The target was beta-mammal toxin Css2 from Centruroides suffusus.

Target sequence: KEGYLVSKSTGCKYECLKLGDNDYCLRECKQQYGKSSGGYCYAFACWCTHLYEQAVVWPLPNKTCN

Starting antibody Fv, numbered sequentially along each chain: VH: QVQLQESGPGLVKPSQTLSLTCSFSGFSSSSSKFGIGWIRQPSGKGLEWLAHIAFDDLKKYNPSLKSRLTISKDTSKNQVSLKITSVTAADTAVYFCAHMDGIRGYFDYWGQGTLVTVSS VL: DIQMTQSTSSLSASVGDRVTITCRASQSISNILNWYQQKPGKAVKLLIYYASNLYSGVPSRFSGSGSGTDYTLTISSLQQEDFATYFCQQSYSMPITFGQGTKLEIK

Co-folded model of the target and the binder:
């Protein structure tokens, strides 16, 4: 499974400035979804890869960013 | 077949707001691959990136112009709009919209451009 | 902002020539450098992405090279349809910036 990293408290995506390979996005994806996950900057937001099927990604079902 | 077409007013008076529209086909504004940027080119000069909008409405602006720019999309019409407030002669240019790859940041499909002249 | 400089504004060349166009970044951009072709009245075309990768459908006579701050676009045997203006562009860091362009003209 893949999707945008989402803040559970705000419903917002994690923004990034360096497209593609991105150490910040990789670290944040691993922190939220586990060490087997990948991550990179896609369209200026962190996109996580290799997620388990029940992983919650943007958008949250009941929370809209800002 | 991806296609983009810019439309604009042609002529705008100083201090007014310039409004531009990019109409596109061959991909969906709701697709995770959607990303449209605006680039301009003054006569005989280089290209200047202005703004970008993604499928989820995430917006980025060139910091040198940020206070004057507004980008938006209309998913029902497959259109992206750019507004530039308080125009001067320095805003005279050919304006392009282009699809941007979200990973590599290249512009793979461009419109043909629309000339906007700011004159009294 | 990362400034992209194409020191040559125009070049004259003949069909069959090997042509090299240069682009310099004001800081290292880790090969995140793209090349475009612009002709009057036509849509801009992407040629090369990430310094050296040929975009789909682009003739193999186009190639790119370089690293760090210095990048080149090469046309190995110039064709009539290659007379155009060429731009480099970085997407390593916001804002996205372009070179001023190099116009390739018939000698």
């Amino acid at each position: 499974k893949e999707g945008y990293l989402v803040s559970k408290s705000t419903g917002c995506k994690y923004e990034c400035l360096k497209l593609g390979d991105n150490d910040y996005c990789l670290r944040e994806c691993k922190q939220q979804y586990g060490k087997s996950s990948g991550g990179y900057c896609y369209a200026f937001a962190c996109w996580c890869t290799h997620l388990y099927e029940q992983a919650v990604v943007w958008p949250l079902p009941n929370k809209t960013c800002n | 077949q991806v296609q983009l077409q810019e439309s604009g007013p042609g002529l705008v008076k100083p201090s007014q707001t310039l409004s531009l529209t990019c109409s596109f086909s061959g991909f969906s504004s709701s697709s995770s691959k959607f990303g449209i940027g605006w680039i301009r080119q003054p006569s005989g000069k280089g290209l200047e990136w202005l703004a970008h909008i993604a499928f989820d409405d995430l917006k980025k602006y060139n910091p040198s112009l940020k206070s004057r720019l507004t980008i938006s999309k209309d998913t029902s019409k497959n259109q992206v709009s750019l507004k530039i407030t308080s125009v001067t002669a320095a805003d005279t240019a050919v304006y392009f919209c282009a699809h941007m790859d979200g990973i590599r940041g290249y512009f793979d499909y461009w419109g043909q451009g629309t000339l906007v002249t700011v004159s009294s | 902002d990362i400034q992209m400089t194409q020191s040559t504004s125009s070049l004259s060349a003949s069909v069959g020539d090997r042509v090299t166009i240069t682009c310099r970044a004001s800081q290292s951009i880790s090969n995140i450098l793209n090349w475009y072709q612009q002709k009057p009245g036509k849509a801009v075309k992407l040629l090369i992405y990430y310094a050296s990768n040929l975009y789909s459908g682009v003739p193999s006579r186009f190639s790119g090279s370089g690293s760090g701050t210095d990048y080149t676009l090469t046309i190995s045997s110039l064709q009539q349809e290659d007379f155009a203006t060429y731009f480099c562009q970085q997407s390593y860091s916001m804002p996205i910036t372009f070179g001023q362009g190099t116009k390739l003209e018939i000698k």

Nothing was measured at the bench: all structures and effects on binding were computed predictions.

## Step 1: CDR-H2 and CDR-L3

Heavy-chain A54S and F55W, together with light-chain M94F, greatly improved predicted binding over the starting design. Light-chain F94 lay against target L17 and F44, as the methionine had, and its rigid aromatic ring may have suited this hydrophobic patch better. In the heavy chain, S54 grazed target K13 where alanine had made no lasting contact, while W55 lost the phenylalanine's packing against target Y4. Heavy-chain K60 and M100 also gained contacts with target L17 and L19, respectively. No single mutation could be credited, and all three entered the running best.

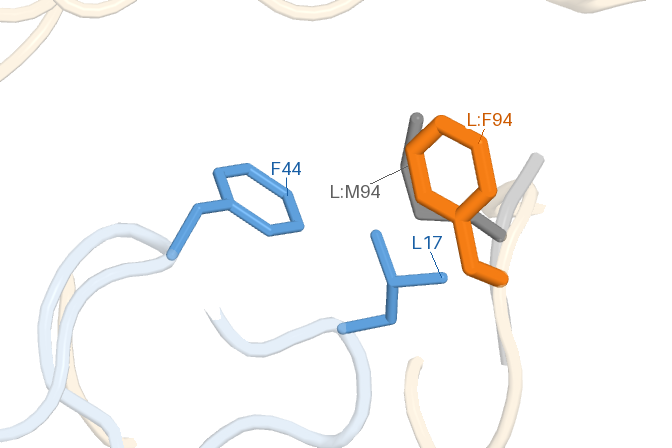
Light-chain M94F beside target L17 and F44, with the old side chain in gray, the new one in orange and target residues in blue. The close-ups each come from a single predicted structure, whose polar contacts are dashed; the text follows the consensus of the predictions, so the two can differ.

## Step 2: CDR-H1 and CDR-H3

The design with heavy-chain K33E, G102D and I103Y ranked higher and became the running best. Positions 102 and 103 kept their main-chain hydrogen bonds to target A43 and G20. D102 added packing against target Y42 and A43. Y103 preserved the isoleucine's contacts with target Y40 and Y42, pressed against G20 and formed a hydrogen bond to D21, something an isoleucine side chain cannot do.

These gains plausibly outweighed the losses at position 33, where lysine had contacted target Y42 and W47 and made a backbone hydrogen bond to Y42, which glutamate only brushed. Elsewhere, heavy-chain W55 gained a hydrogen bond to target Y4, and heavy-chain M100 left target L19.

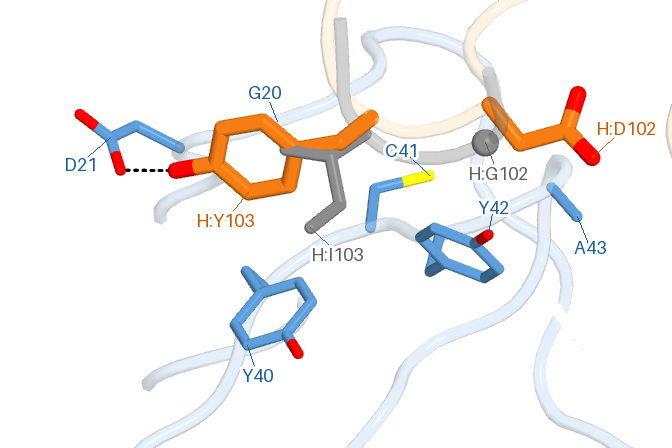
Heavy-chain I103Y and G102D with target G20, D21, Y40, Y42 and A43.

## Step 3: Heavy-chain 60, 102 and 103

Heavy-chain K60F, D102P and Y103I sharply reduced predicted binding and were discarded. F60 still met target L17 and F44 but could not replace the lysine's salt bridge to target E15. P102 kept the aspartate's contacts, whereas I103 lost the hydrogen bond to target D21 and the packing against Y42. Neighbouring contacts shifted too, with light-chain F94 parting from target F44. The lost polar pairings offered a likely, though unisolated, explanation.

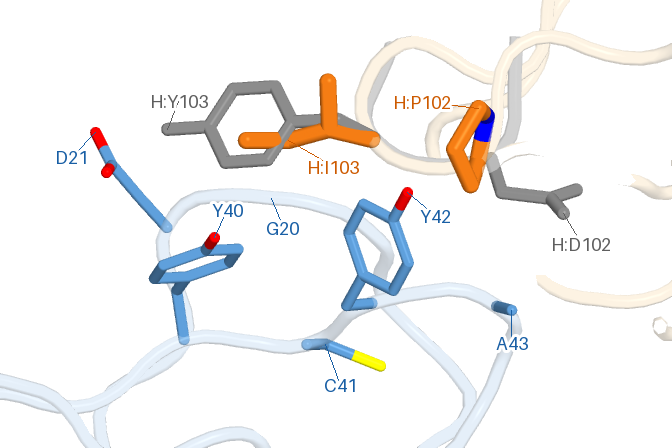
Heavy-chain Y103I and D102P with target G20, D21, Y40, Y42 and A43.

## Step 4: Light-chain 96

Light-chain I96L was probably inferior by the score, and the running best stood. Neither isomer made a persistent contact with the target. The only change was new packing between heavy-chain W55 and target W58, which did not explain the result.

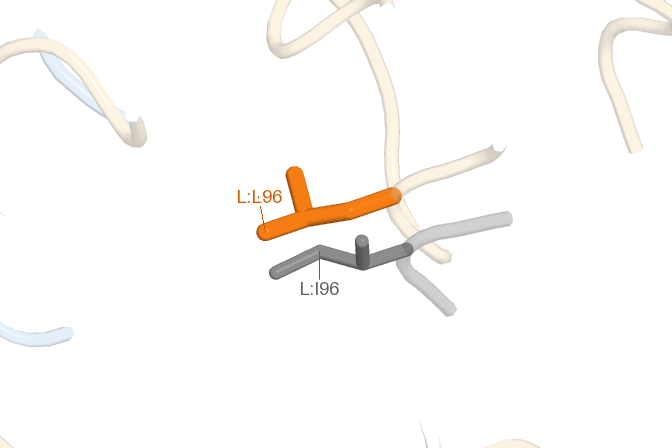
Light-chain I96L, with no target residue near enough to draw.

## Step 5: Heavy-chain 55

With heavy-chain W55A, the design slightly outperformed the running best in silico and replaced it. The tryptophan had rested against target Y4 and hydrogen-bonded to it, while alanine made no stable contact. The contacts did not account for the small gain, but the result suggested that a large ring was dispensable here.

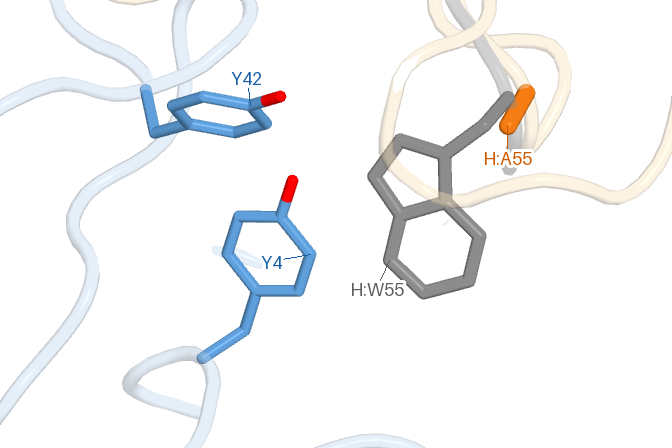
Heavy-chain W55A with target Y4 and Y42.

## Step 6: Heavy-chain 32, 52 and 60

The combination of heavy-chain S32L, H52V and K60M ranked far lower and was dropped. Beforehand, S32 had made a backbone hydrogen bond to target Y42, H52 had lain against target F44, and K60 had paired with target E15 while contacting L17 and F44. The variant could not be placed reliably on the toxin, so its contacts were unknown. Methionine resembles lysine's hydrocarbon stem but lacks its charge, which may have contributed.

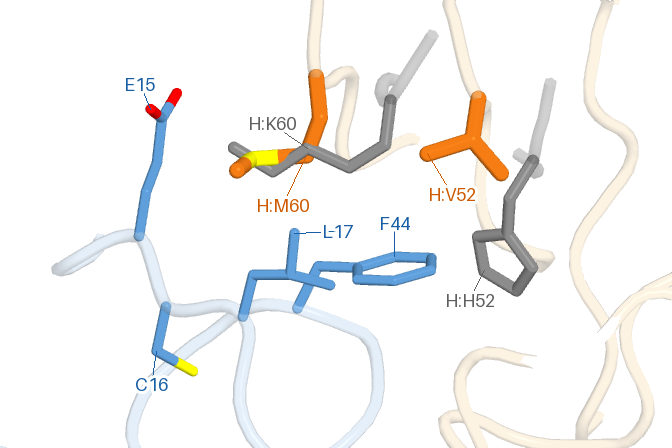
Heavy-chain K60M and H52V with target E15, C16, L17 and F44.

## Step 7: CDR-H2, CDR-H3 and CDR-L3

Predicted binding was greatly reduced by heavy-chain K60L and Y103F with light-chain F94L, and none was kept. No dependable pose emerged. Chemically, the mutations removed the charge that had faced target E15, the hydroxyl suited to target D21 and the ring that had covered target L17 and F44. Any of these losses could have mattered.

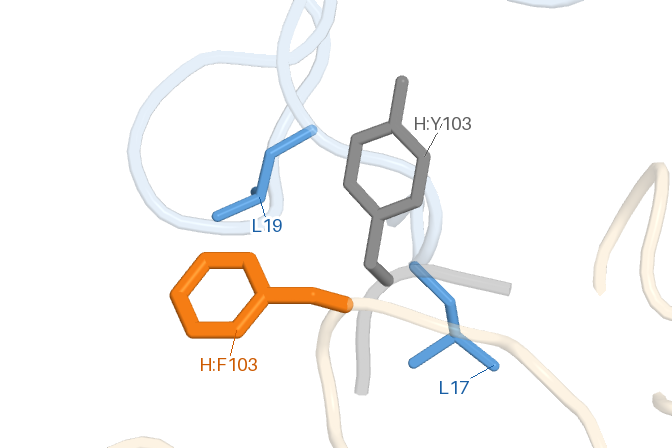
Heavy-chain Y103F with target L17 and L19, the old binder overlaid on the new pose.

## Step 8: CDR-H2 and CDR-H3

Heavy-chain K60L, D102V and Y103N underperformed by a wide margin in silico, leaving the running best in place. The binding geometry was again uncertain. Leucine could not form the salt bridge to target E15, and asparagine lacked the broad ring that had lain against target Y40 and Y42. The effect of valine, replacing an aspartate next to target Y42 and A43, could not be separated from these changes.

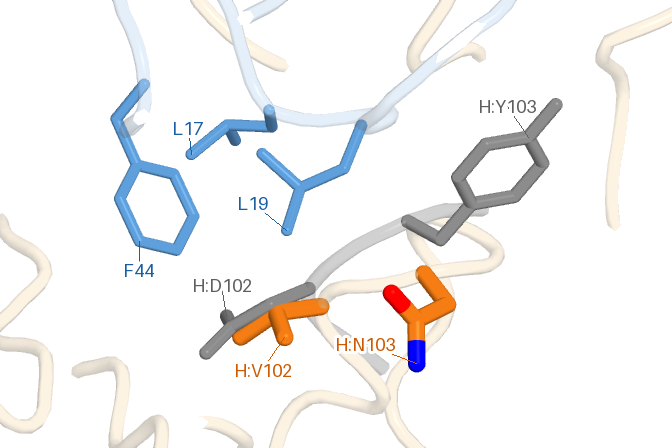
Heavy-chain D102V and Y103N with target L17, L19 and F44, the old binder overlaid on the new pose.

## Step 9: Heavy-chain 56 and 102, light-chain 94

A variant carrying heavy-chain D56Q and D102W and light-chain F94M was far inferior by the score and was set aside. D56 had formed a salt bridge with target K13, which neutral glutamine could not reproduce. Tryptophan may have been too bulky for the aspartate's place beside target Y42 and A43, and methionine took away the ring at target L17 and F44. Without a trustworthy model of the complex, these explanations remained conjectures.

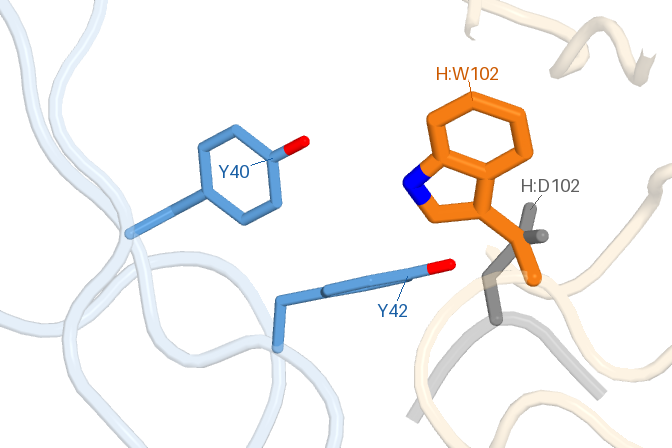
Heavy-chain D102W with target Y40 and Y42, the old binder overlaid on the new pose.

## Step 10: Heavy-chain 56

On its own, heavy-chain D56Y reduced predicted binding and was not retained. The aspartate had sat against target K13 and W58, with a salt bridge to K13 and a backbone hydrogen bond to target N66. Tyrosine kept the W58 contact and reached target Y4 but lost the polar interactions. Aromatic packing was apparently a poor exchange for a carboxylate beside the target's lysine.

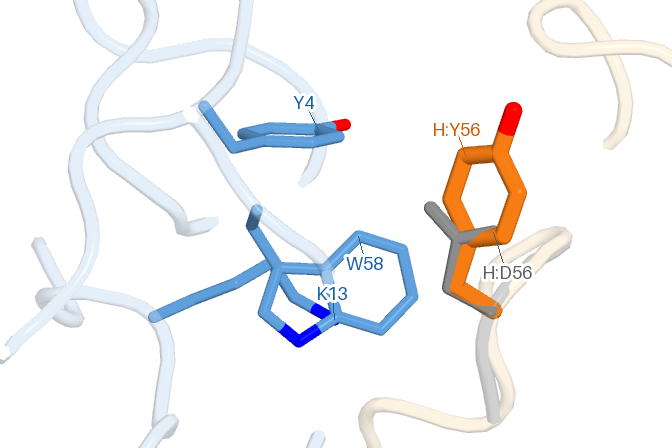
Heavy-chain D56Y with target Y4, K13 and W58.

## Step 11: Heavy-chain 33

Heavy-chain E33V left predicted binding essentially unchanged, and the running best kept its glutamate. That residue had only skimmed target Y42, and valine had no consistent contact. The backbone hydrogen bond from heavy-chain S32 to target Y42 also disappeared, suggesting that this part of CDR-H1 contributed little.

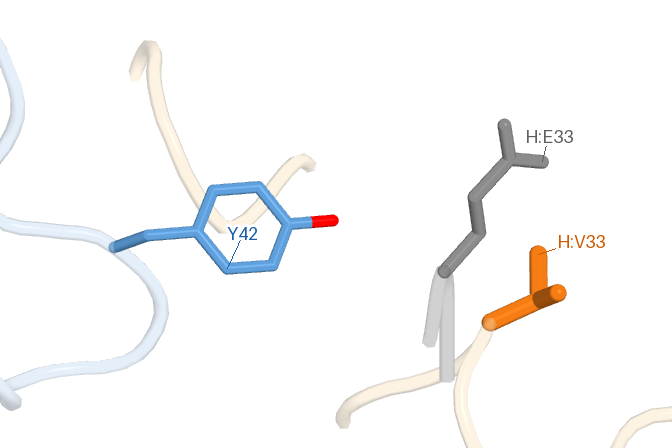
Heavy-chain E33V with target Y42.

## Step 12: Heavy-chain 32, 33 and 57

After heavy-chain S32Y, E33W and D57L, the design ranked about level with the running best and did not replace it. Y32 kept the backbone hydrogen bond to target Y42 and added packing against target Y4 and W47. W33, like the glutamate, scarcely reached Y42, and L57 lost the aspartate's backbone hydrogen bond to target N66. The gain and loss may have cancelled, or both may have been minor.

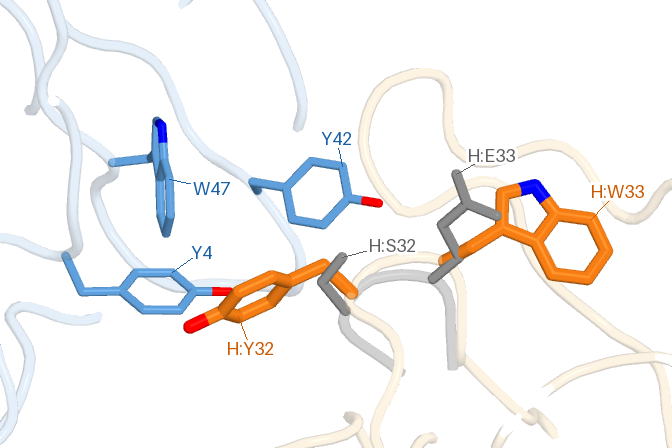
Heavy-chain S32Y and E33W with target Y4, Y42 and W47.

## Step 13: Heavy-chain 104

Heavy-chain R104Y ranked lower, so the arginine stayed. Neither residue held a steady contact with the toxin, leaving the decline unexplained at the interface. An indirect effect on CDR-H3 shape or charge was possible.

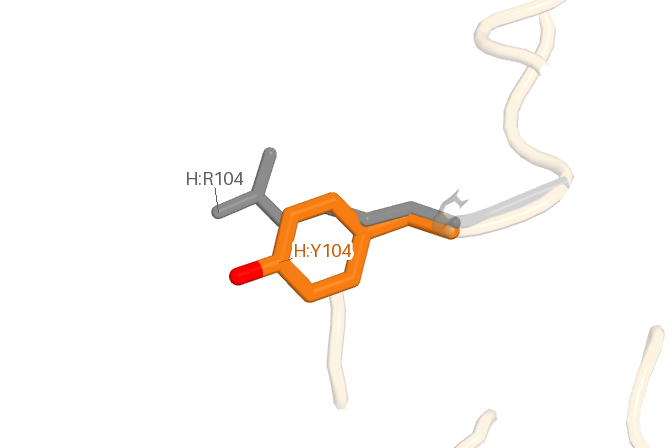
Heavy-chain R104Y, with no target residue near enough to draw.

## Step 14: Heavy-chain 54, 56 and 102

Together, heavy-chain S54T, D56N and D102V underperformed severely in silico and were rejected. The antibody adopted a different pose. N56 lay against target Y40, having lost the aspartate's contacts with target K13, W58 and N66. T54 lost the serine's marginal contact with target A43, while V102 kept its main-chain bond to A43 and its contact with target Y42 but no longer packed against A43. Neutralising position 56 may have released an anchor, consistent with step 10, although the other mutations could have shared responsibility.

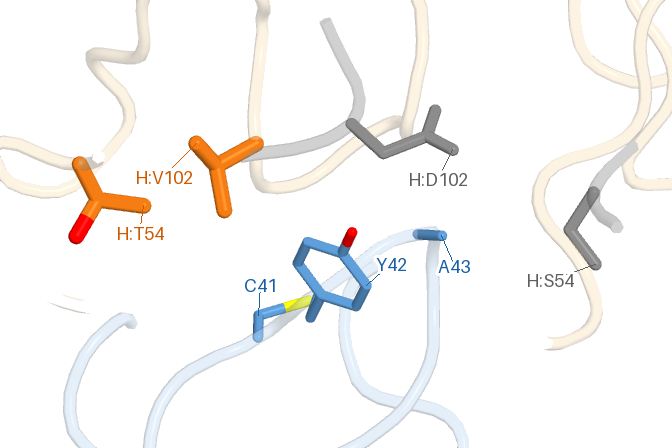
Heavy-chain D102V and S54T with target C41, Y42 and A43.

## Step 15: Heavy-chain 60 and CDR-H3

Heavy-chain K60S, D102V and Y103N ranked far below the running best and were not adopted. The model gave no credible arrangement of the complex. Serine offered neither the charge that had paired with target E15 nor the length to reach target L17 and F44. As in step 8, the CDR-H3 mutations also replaced side chains that had fitted against target D21, Y40, Y42 and A43, so the cause could not be assigned to one site.

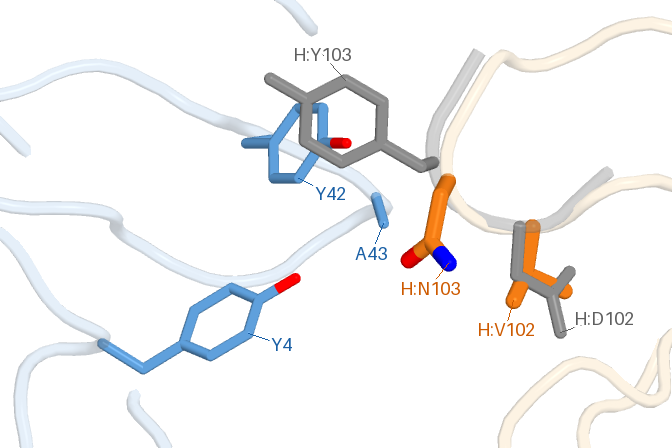
Heavy-chain Y103N and D102V with target Y4, Y42 and A43, the old binder overlaid on the new pose.

## The resulting design and the target's preferences

The best design overall came from step 5 and ranked far higher than the start, with a confidently predicted interface. It carried heavy-chain K33E, A54S, F55A, G102D and I103Y, and light-chain M94F.

Final sequence: VH: QVQLQESGPGLVKPSQTLSLTCSFSGFSSSSSEFGIGWIRQPSGKGLEWLAHISADDLKKYNPSLKSRLTISKDTSKNQVSLKITSVTAADTAVYFCAHMDDYRGYFDYWGQGTLVTVSS VL: DIQMTQSTSSLSASVGDRVTITCRASQSISNILNWYQQKPGKAVKLLIYYASNLYSGVPSRFSGSGSGTDYTLTISSLQQEDFATYFCQQSYSFPITFGQGTKLEIK

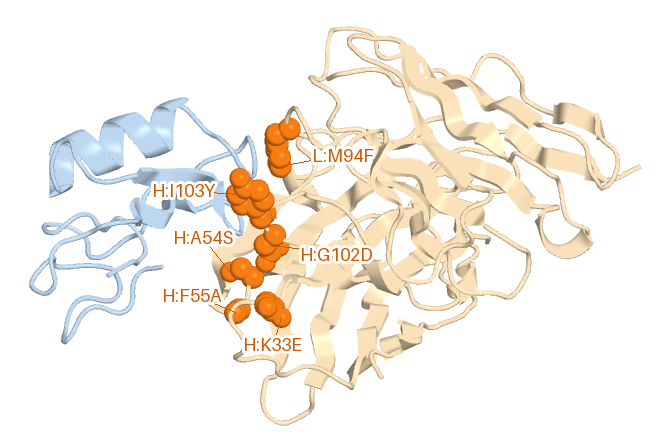
The final complex, with the target in pale blue, the antibody in pale orange and side chains that differ from the start as orange spheres.

The predictions favored a hydrophobic contact around target L17 and F44, flanked by complementary charges. Light-chain F94 and heavy-chain H52, L58 and M100 surrounded target F44, with light-chain Y92 against target K18. An acid at heavy-chain 56 paired with target K13, and a lysine at heavy-chain 60 with target E15. In CDR-H3, the preferred combination was D102 and Y103, whose backbones bonded to target A43 and G20 while the tyrosine engaged target Y40, Y42 and D21.

The results argued against removing either salt bridge. Every variant lacking heavy-chain D56 or K60 ranked lower, although only D56 was mutated alone. They also supported keeping heavy-chain R104 and probably light-chain I96, despite their lack of steady target contacts. Extra aromatic bulk at heavy-chain 32 and 33 brought no evident benefit, and alanine sufficed at heavy-chain 55. Overall, the predictions favored aromatic packing that added to the charge pairs and hydrogen bonds, and disfavored hydrophobic residues that displaced the charge pairs.